The target was a TraR/DksA C4-type zinc finger protein from Actinomycetota.

Target sequence: MPNDAALAGPRAKLEEERDHLSQQLTDLGYGADGRLSFDQNFADSSQVTAERGEAEALATSLQESLDEVTEALGKLDAGTYGTCETCGKPISAARLEAKPAARDCIECASKR

Starting minibinder: SLLEKAIVEFIAEMYKDGYIENIEDPDDIEKSLRIATELRQMIVKSSENLYYLVRRLDKVLDKLFYKEAQ

Co-folded model of the target and the binder:
């Protein structure tokens, strides 16, 4: 039953999230290497008042999320998607539907 | 935006006065999970830059799933 059709839904969701995260990093002035462009204008016409430190924190969080999504896509390719990284038990379908890039079952996530 | 407001208000309600910890009706847990899941999917599909809310919403989802597992 774990055929390409059964995994098409999670893959599509992960690819959409990957594309969205990549676009948001680009909008912040970050390249693929995660470095902030000094041409980034924090005081544009939208009246964004965030300091450089806040923009860097957001970009770091976005990059971490992108890394998790990329790893989940790799797990789909390897046939290991949906397995808790900590205990090896399956991650519930409902949890994966809500958070397609989830790395841990809810029990292991709750201990962190 | 209406989406941003809905997400912020939902998150605030979930944290108010230990709401999730005090849910007694399993149907309320399931309803809250469904709403949170849908809101998260809307962030991903939105042209708005709302992804800064995803981490907060994910914590709410974890709390709800943990409560459901109790």
């Amino acid at each position: 039953m774990p055929n390409d059709a059964a995994l098409a839904g999670p893959r599509a969701k992960l690819e959409e999230e990957r594309d969205h995260l990549s676009q948001q990093l680009t909008d912040l002035g970050y390249g693929a290497d995660g470095r902030l462009s000094f041409d980034q204008n924090f005081a544009d016409s939208s009246q964004v008042t965030a300091e450089r430190g806040e923009a860097e924190a957001l970009a770091t969080s976005l990059q971490e999320s992108l890394d998790e999504v990329t790893e989940a896509l790799g797990k789909l390719d390897a046939g290991t998607y949906g397995t808790c990284e900590t205990c090896g038990k399956p991650i519930s379908a409902a949890r994966l539907e809500a958070k397609p890039a989830a790395r841990d079952c809810i029990e292991c996530a709750s201990k962190r | 935006s209406l989406l941003e407001k809905a997400i912020v208000e939902f998150i605030a309600e979930m944290y108010k006065d230990g709401y999730i910890e005090n849910i007694e009706d399993p149907d309320d847990i399931e309803k809250s999970l469904r709403i949170a899941t849908e809101l998260r999917q809307m962030i991903v599909k939105s042209s708005e830059n709302l992804y800064y809310l995803v981490r907060r919403l994910d914590k709410v989802l974890d709390k709800l799933f943990y409560k459901e597992a109790q």

Every structure and binding outcome here was computed, not measured.

The first mutant carried Glu24→Lys in a binder loop, plus Glu68→Gln and Ala69→Ser in helix 3. Only Ala69 had reached the target, grazing Ile106. The predicted effect was strongly positive, and this became the working design. Ser69 brushed target Ile106 and Glu107, and binder Tyr51 gained a backbone hydrogen bond to target Gln24. Shedding negative charge may have suited this acidic target, though no substitution could be credited alone.

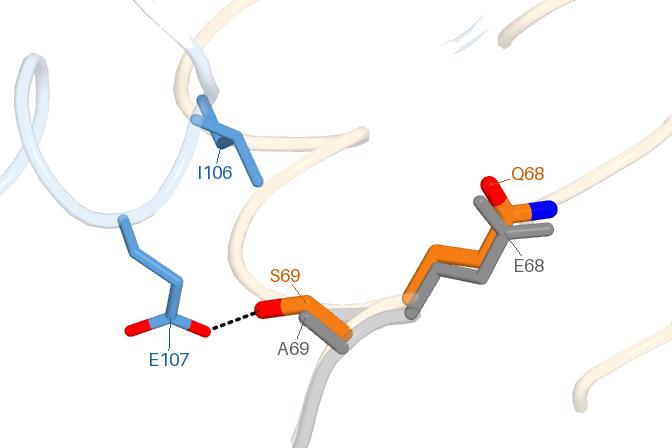
Ala69→Ser and Glu68→Gln near target Ile106 and Glu107, with old side chains gray, new ones orange and target residues blue. In every panel, a dashed line is a polar contact in that particular model; some don't hold up in repeat predictions, and the text doesn't count them.

Next came Arg40→Val and Asp62→Glu. Arg40, in helix 2, had formed a salt bridge with target Glu17, while Asp62, in helix 3, had paired with target Arg95 and Lys99 and rested against Ile106. This mutant was predicted to bind far worse. It had no reliable bound position, perhaps because both sets of charge pairs were disturbed.

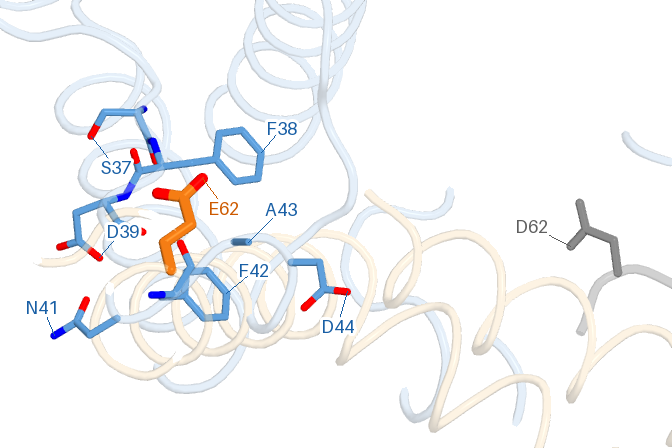
Asp62→Glu overlaid on the earlier pose, with target residues including Phe38, Asp39 and Phe42.

Glu4→Phe changed a helix 1 residue outside the interface, and Phe65→Tyr changed a helix 3 ring nestled among target Ala94, Arg95, Ala98 and Ile106. The predicted effect was strongly negative. No convincing complex emerged; that largely nonpolar patch may have had no place for a hydroxyl.

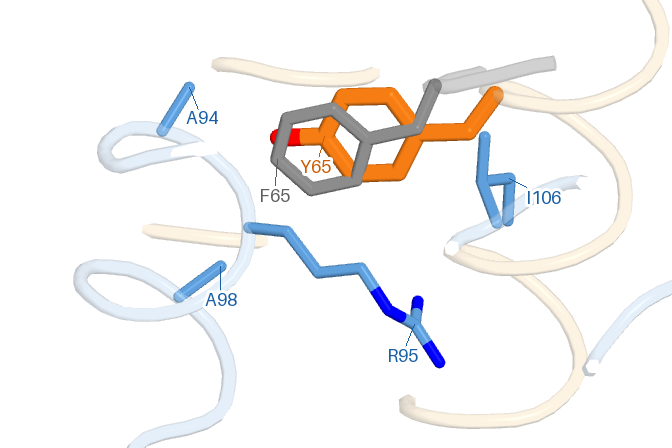
Phe65→Tyr among target Ala94, Arg95, Ala98 and Ile106.

Leu33→Ile in helix 2 and Lys63→Leu in helix 3 replaced residues with no lasting target contact. The mutant was predicted to bind better, so both joined the working design. Neither new side chain engaged the target, leaving the gain unexplained.

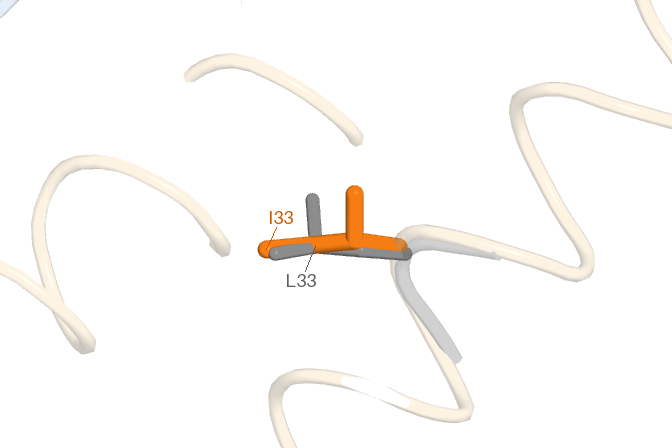
Leu33→Ile, with no target residue close enough to draw.

The reversions Lys24→Glu and Ser69→Ala, at positions with little or no contact, came with Tyr51→Phe. That helix 3 tyrosine had hydrogen-bonded to target Glu17 and lain against it, His20, Leu21, Leu62 and Ser65. Predicted binding was far worse. Glu24 stayed clear and Ala69 grazed only target Ile106, while Phe51 lost the hydrogen bond and its hold on Leu62 and Ser65. The missing hydroxyl was a plausible cause.

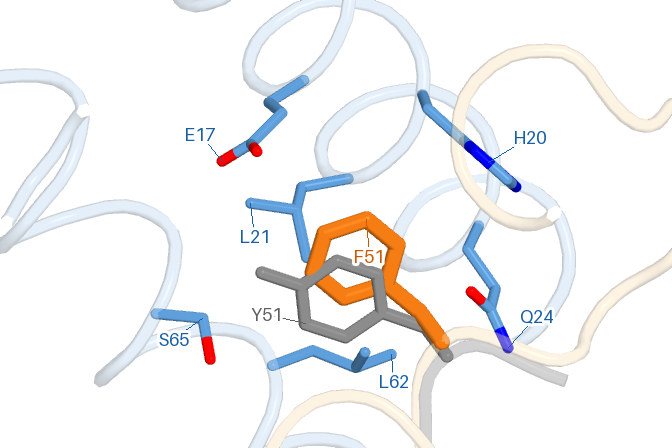
Tyr51→Phe with target Glu17, His20, Leu21, Gln24, Leu62 and Ser65.

Lys24→Glu was then paired with Ile23→Leu, both in a loop away from the interface. The predicted effect was about neutral, and the working design stood. Neither new residue met the target, and binder Arg55 lost its salt bridge to target Glu64 at no evident net cost.

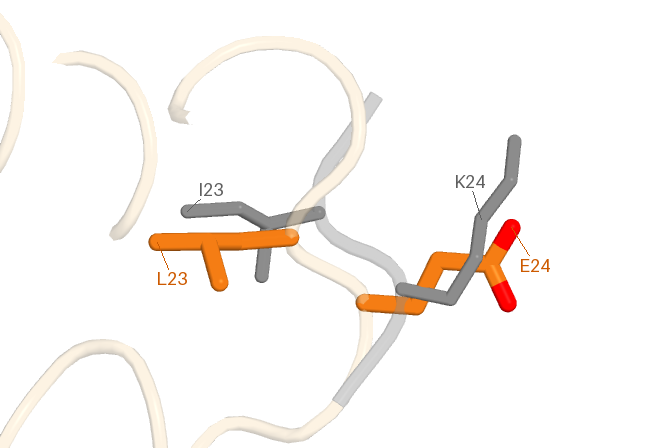
Ile23→Leu and Lys24→Glu, with no target residue nearby.

Leu61→Ala, Asp62→Asn and Phe65→Tyr altered one face of helix 3. Leu61 had leaned on target Ala98 and Lys99, beside the Asp62 salt bridges and the Phe65 patch. The trio was predicted to bind far worse. No dependable pose remained, plausibly because packing and charge were lost together.

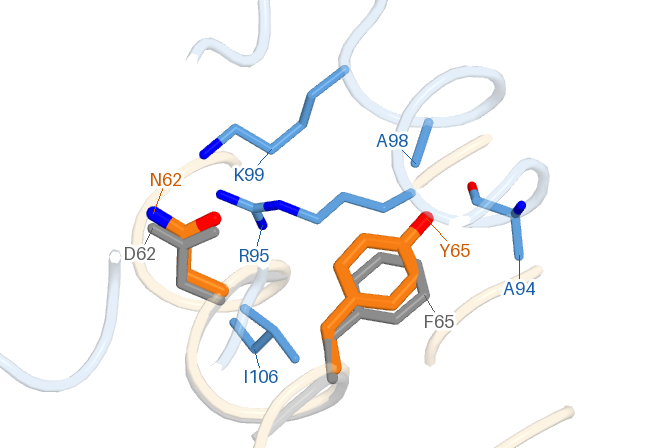
Phe65→Tyr and Asp62→Asn overlaid on the earlier pose, near target Arg95, Ala98, Lys99 and Ile106.

Lys45→Gly replaced a helix 2 residue salt-bridged to target Glu16, while Phe65→Trp enlarged the ring beside target Ala94. Their predicted effect was strongly negative. Gly45 only skimmed Glu16, and Trp65 traded Ala94 for target Lys99, although binder Tyr51 added packing against target Gln24. The lost charge pair, a looser helix or the bulkier ring could each have contributed.

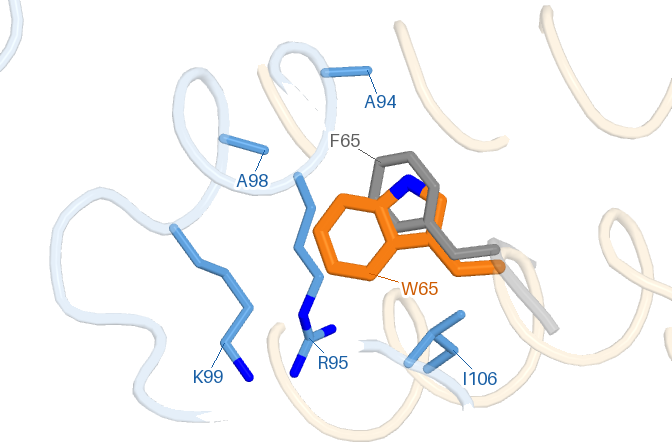
Phe65→Trp with target Ala94, Arg95, Ala98, Lys99 and Ile106.

Another mutant combined Gln41→Met, Val44→Met and Arg55→Val. In helix 2, Gln41 had grazed target Lys13 and Glu97, and Val44 had sat against Glu16 and Glu17; in helix 3, Arg55 had bonded to target Glu64 and Ser65. It was predicted to bind far worse. Met41 lost contact, Met44 spread onto target His20, and Val55 merely brushed Ser61. Binder Tyr51 left target Glu17 and His20 and hydrogen-bonded to Ser65, suggesting crowding on top of the lost arginine bonds.

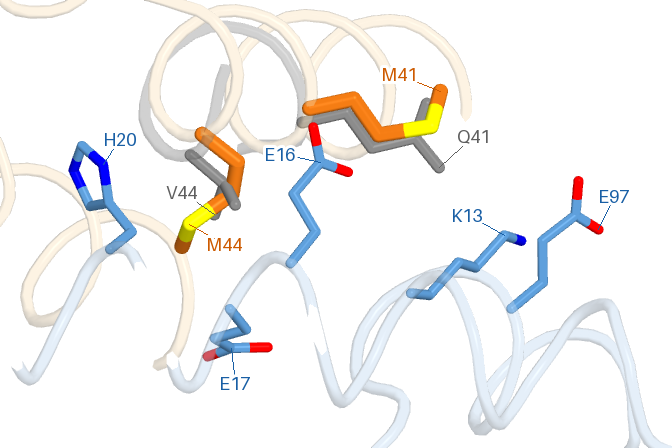
Val44→Met and Gln41→Met with target Lys13, Glu16, Glu17, His20 and Glu97.

Ile7→Thr and Glu13→Lys lay in binder helix 1, where neither original residue had held the target. The predicted effect was positive, and both were carried forward. They too stayed off the interface, but binder Arg55 now packed against target Ser61. Any benefit was presumably indirect, perhaps through overall charge.

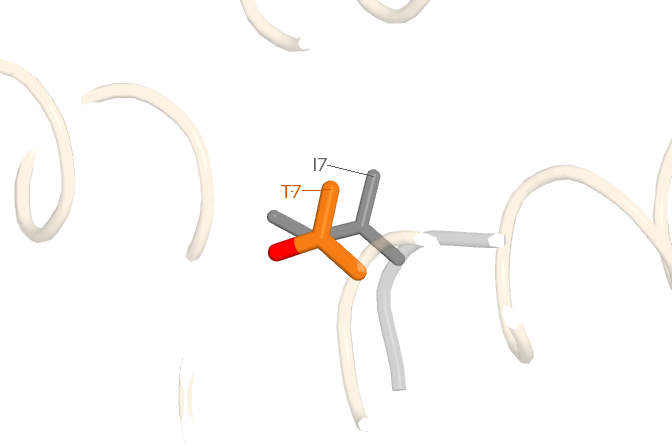
Ile7→Thr, with no target residue within drawing range.

Asp58→Trp and Asp62→Tyr put aromatics in helix 3, where Asp58 had touched target Lys99 and Asp62 had paired with it and Arg95. This mutant was predicted to bind far worse. It could not be placed confidently, consistent with that basic patch preferring small acidic partners.

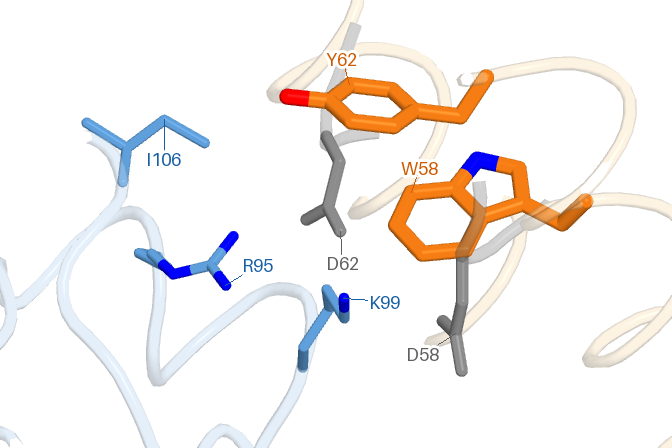
Asp62→Tyr and Asp58→Trp overlaid on the earlier pose, near target Arg95, Lys99 and Ile106.

Asn22→Arg, at a noncontacting loop position, accompanied Tyr51→Met, at the ring spanning target Glu17 and Leu62. The predicted effect was negative. Arg22 made no stable contact, and Met51 lay against target Glu17, His20, Leu21 and Gln24, while a backbone bond to His20 passed from binder Ser46 to Ile43. Losing the Glu17 hydrogen bond and the reach to Leu62 and Ser65 probably mattered.

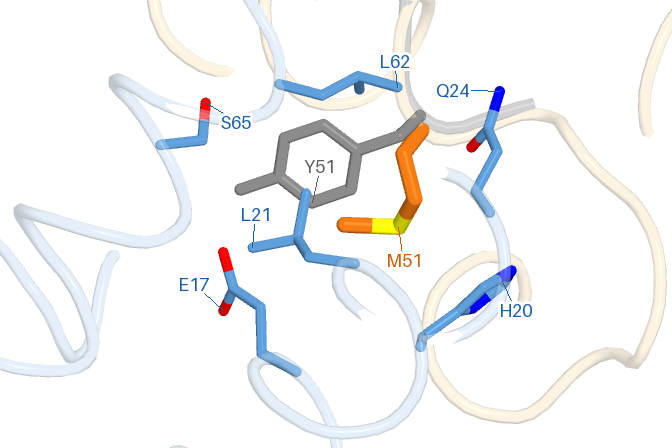
Tyr51→Met with target Glu17, His20, Leu21, Gln24, Leu62 and Ser65.

Tyr51→Asn replaced that same ring, alongside Asp58→Glu next to target Lys99 and Tyr66→Leu, where helix 3 had met target Ile106 and Ser110. Binding was predicted to be far worse. Asn51 hydrogen-bonded to target Ser61 and Ser65 but abandoned Glu17, His20 and Leu21, apparently too short to span the site. Leu66 kept both contacts. Glu58 approached the like charge of target Glu68, a possible further cost, while binder Arg55 left Ser61 and paired with that glutamate.

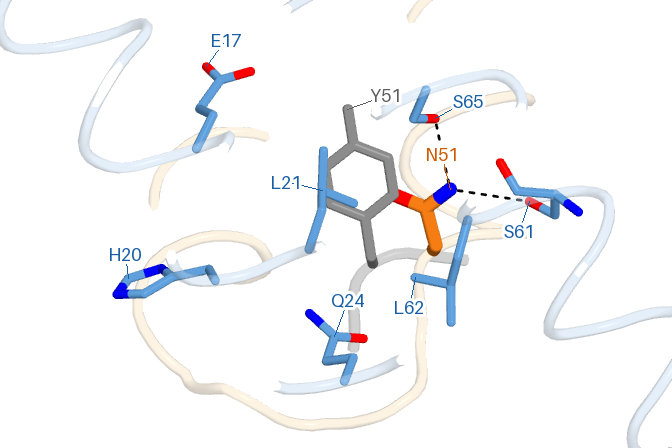
Tyr51→Asn with target residues including Glu17, Ser61, Leu62 and Ser65.

Arg40→Val returned with Val54→Asn and Tyr66→Met. Arg40 had paired with target Glu17, which Val54 grazed from helix 3, and Tyr66 had covered target Ile106 and Ser110. The predicted effect was strongly negative. As with the earlier Val40 mutant, no trustworthy pose appeared, casting suspicion on the missing salt bridge.

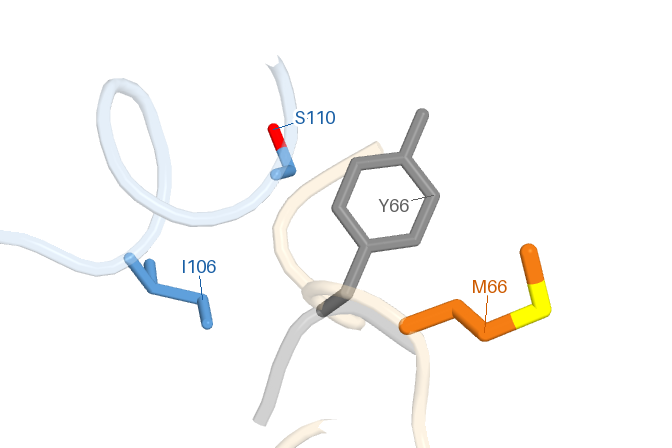
Tyr66→Met overlaid on the earlier pose, beside target Ile106 and Ser110.

Arg40→His, Val44→Thr and Val54→Arg changed three residues that had all touched target Glu17. The mutant was predicted to bind far worse. Its placement was uncertain, suggesting that neither a shorter, mostly neutral histidine nor a relocated arginine could stand in for Arg40.

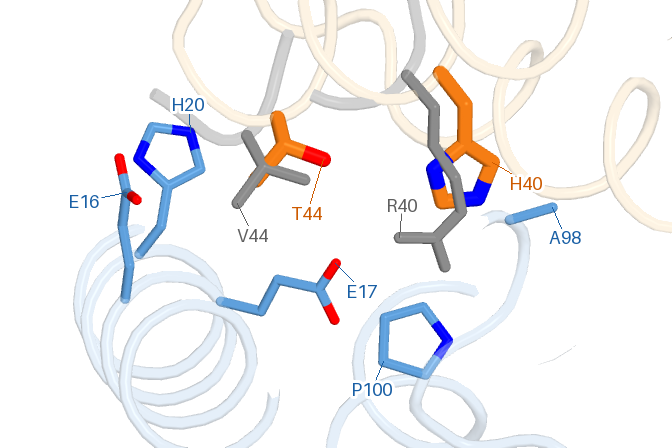
Val44→Thr and Arg40→His with target Glu16, Glu17, His20, Ala98 and Pro100.

In helix 2, Thr37→Met and Val44→Thr altered residues resting on target Ala98 and on Glu16 and Glu17, respectively. A large negative effect was predicted. Met37 additionally reached target Glu97, but Thr44 lost Glu16, and binder Arg55 stopped packing against target Ser61. A poorer fit at either substituted position was possible.

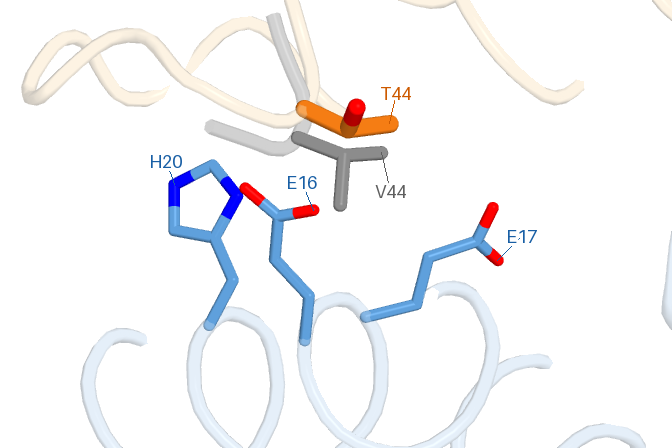
Val44→Thr beside target Glu16, Glu17 and His20.

Val44→Arg, facing the same glutamates, came with Asn49→Tyr, at a loop residue that had touched target Gln24 and hydrogen-bonded to Asp27. The pair was predicted to bind far worse. Arg44 gained a salt bridge to target Glu17 but lost Glu16, Tyr49 exchanged Asp27 for target Leu58, and binder Arg55 let go of Ser61. The new contacts apparently could not repay those losses.

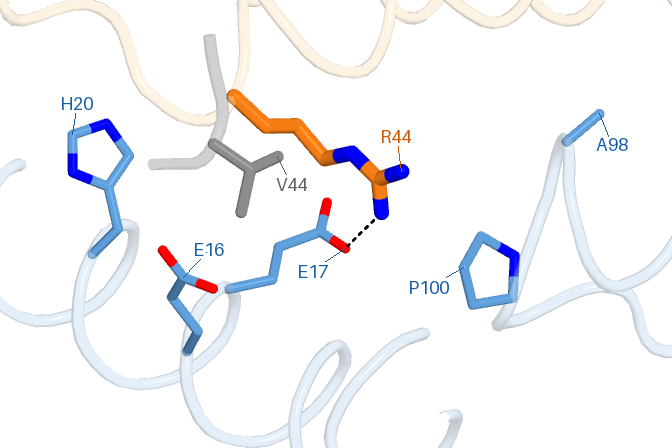
Val44→Arg with target Glu16, Glu17, His20, Ala98 and Pro100.

Arg55→Pro and Phe65→Leu replaced the partner of target Ser61, Glu64 and Ser65 and the ring lying on Ala98 and Ile106. The predicted effect was strongly negative. No credible complex formed; proline may have distorted helix 3, and leucine offered less packing surface.

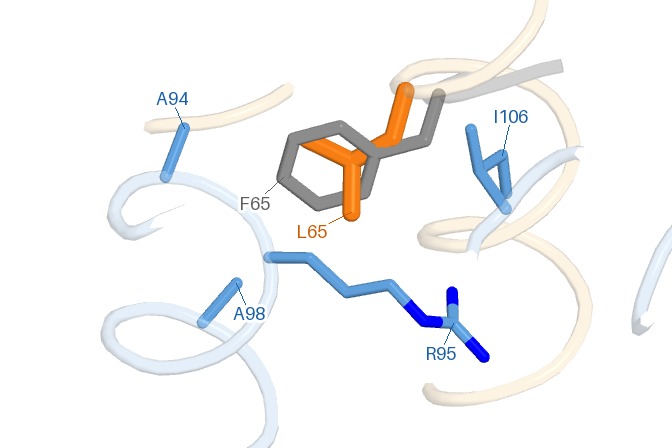
Phe65→Leu among target Ala94, Arg95, Ala98 and Ile106.

Leu61→Lys and Asp62→Asn changed the leucine against target Ala98 and Lys99 and the aspartate paired with Arg95 and Lys99. This mutant was predicted to bind far worse. It lacked a reliable pose, plausibly because it added positive charge and removed negative charge opposite a basic patch.

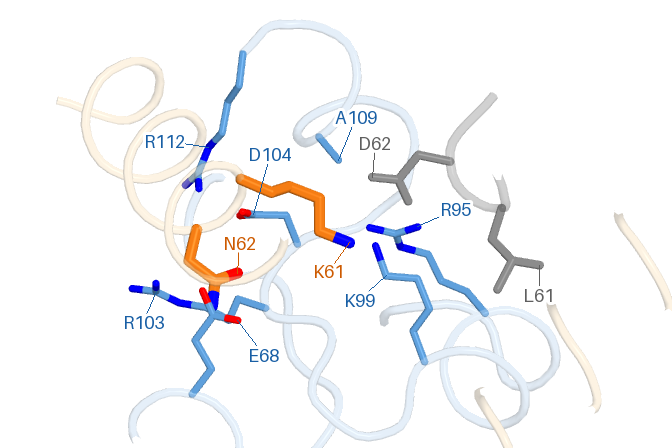
Asp62→Asn and Leu61→Lys overlaid on the earlier pose, with target residues including Arg95, Lys99 and Arg103.

The best design overall carried Ile7→Thr, Glu13→Lys, Glu24→Lys, Leu33→Ile, Lys63→Leu, Glu68→Gln and Ala69→Ser. It was predicted to bind far better than the start, with a confidently modelled interface.

Final sequence: SLLEKATVEFIAKMYKDGYIENIKDPDDIEKSIRIATELRQMIVKSSENLYYLVRRLDKVLDLLFYKQSQ

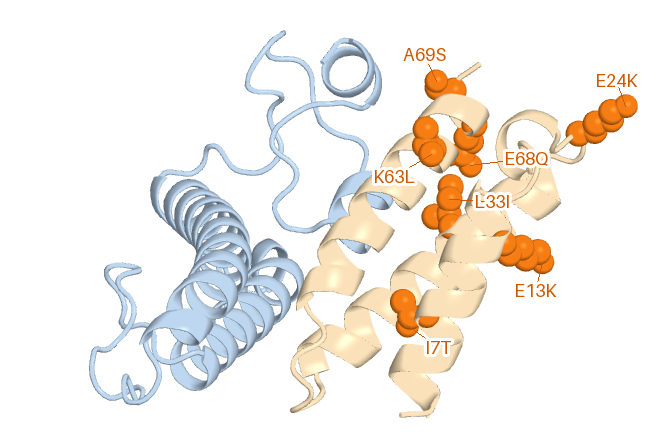
The final complex, with the target pale blue, the binder pale orange and side chains differing from the start as orange spheres.

The predictions favored preserving the central contacts and making changes outside them, often toward less negative charge. Because substitutions always came in groups, each position's preference remained an inference. On the binder, the favored arrangement had a tyrosine at 51, bonding to target Glu17 and reaching Leu62, and a phenylalanine at 65 on the Ala94, Ala98 and Ile106 patch, supported by binder Leu61 and Tyr66. Compact residues suited 37 and 44, and an asparagine at 49 suited target Asp27. Charges were matched locally: binder Arg40, Lys45 and Arg55 faced target Glu17, Glu16 and Glu64, and binder Asp62 faced target Arg95 and Lys99. The predictions argued against breaking those pairs, replacing the rings at 51 and 65 even with close relatives, making position 44 bulkier or more polar, and putting glycine or proline into the contacting helices.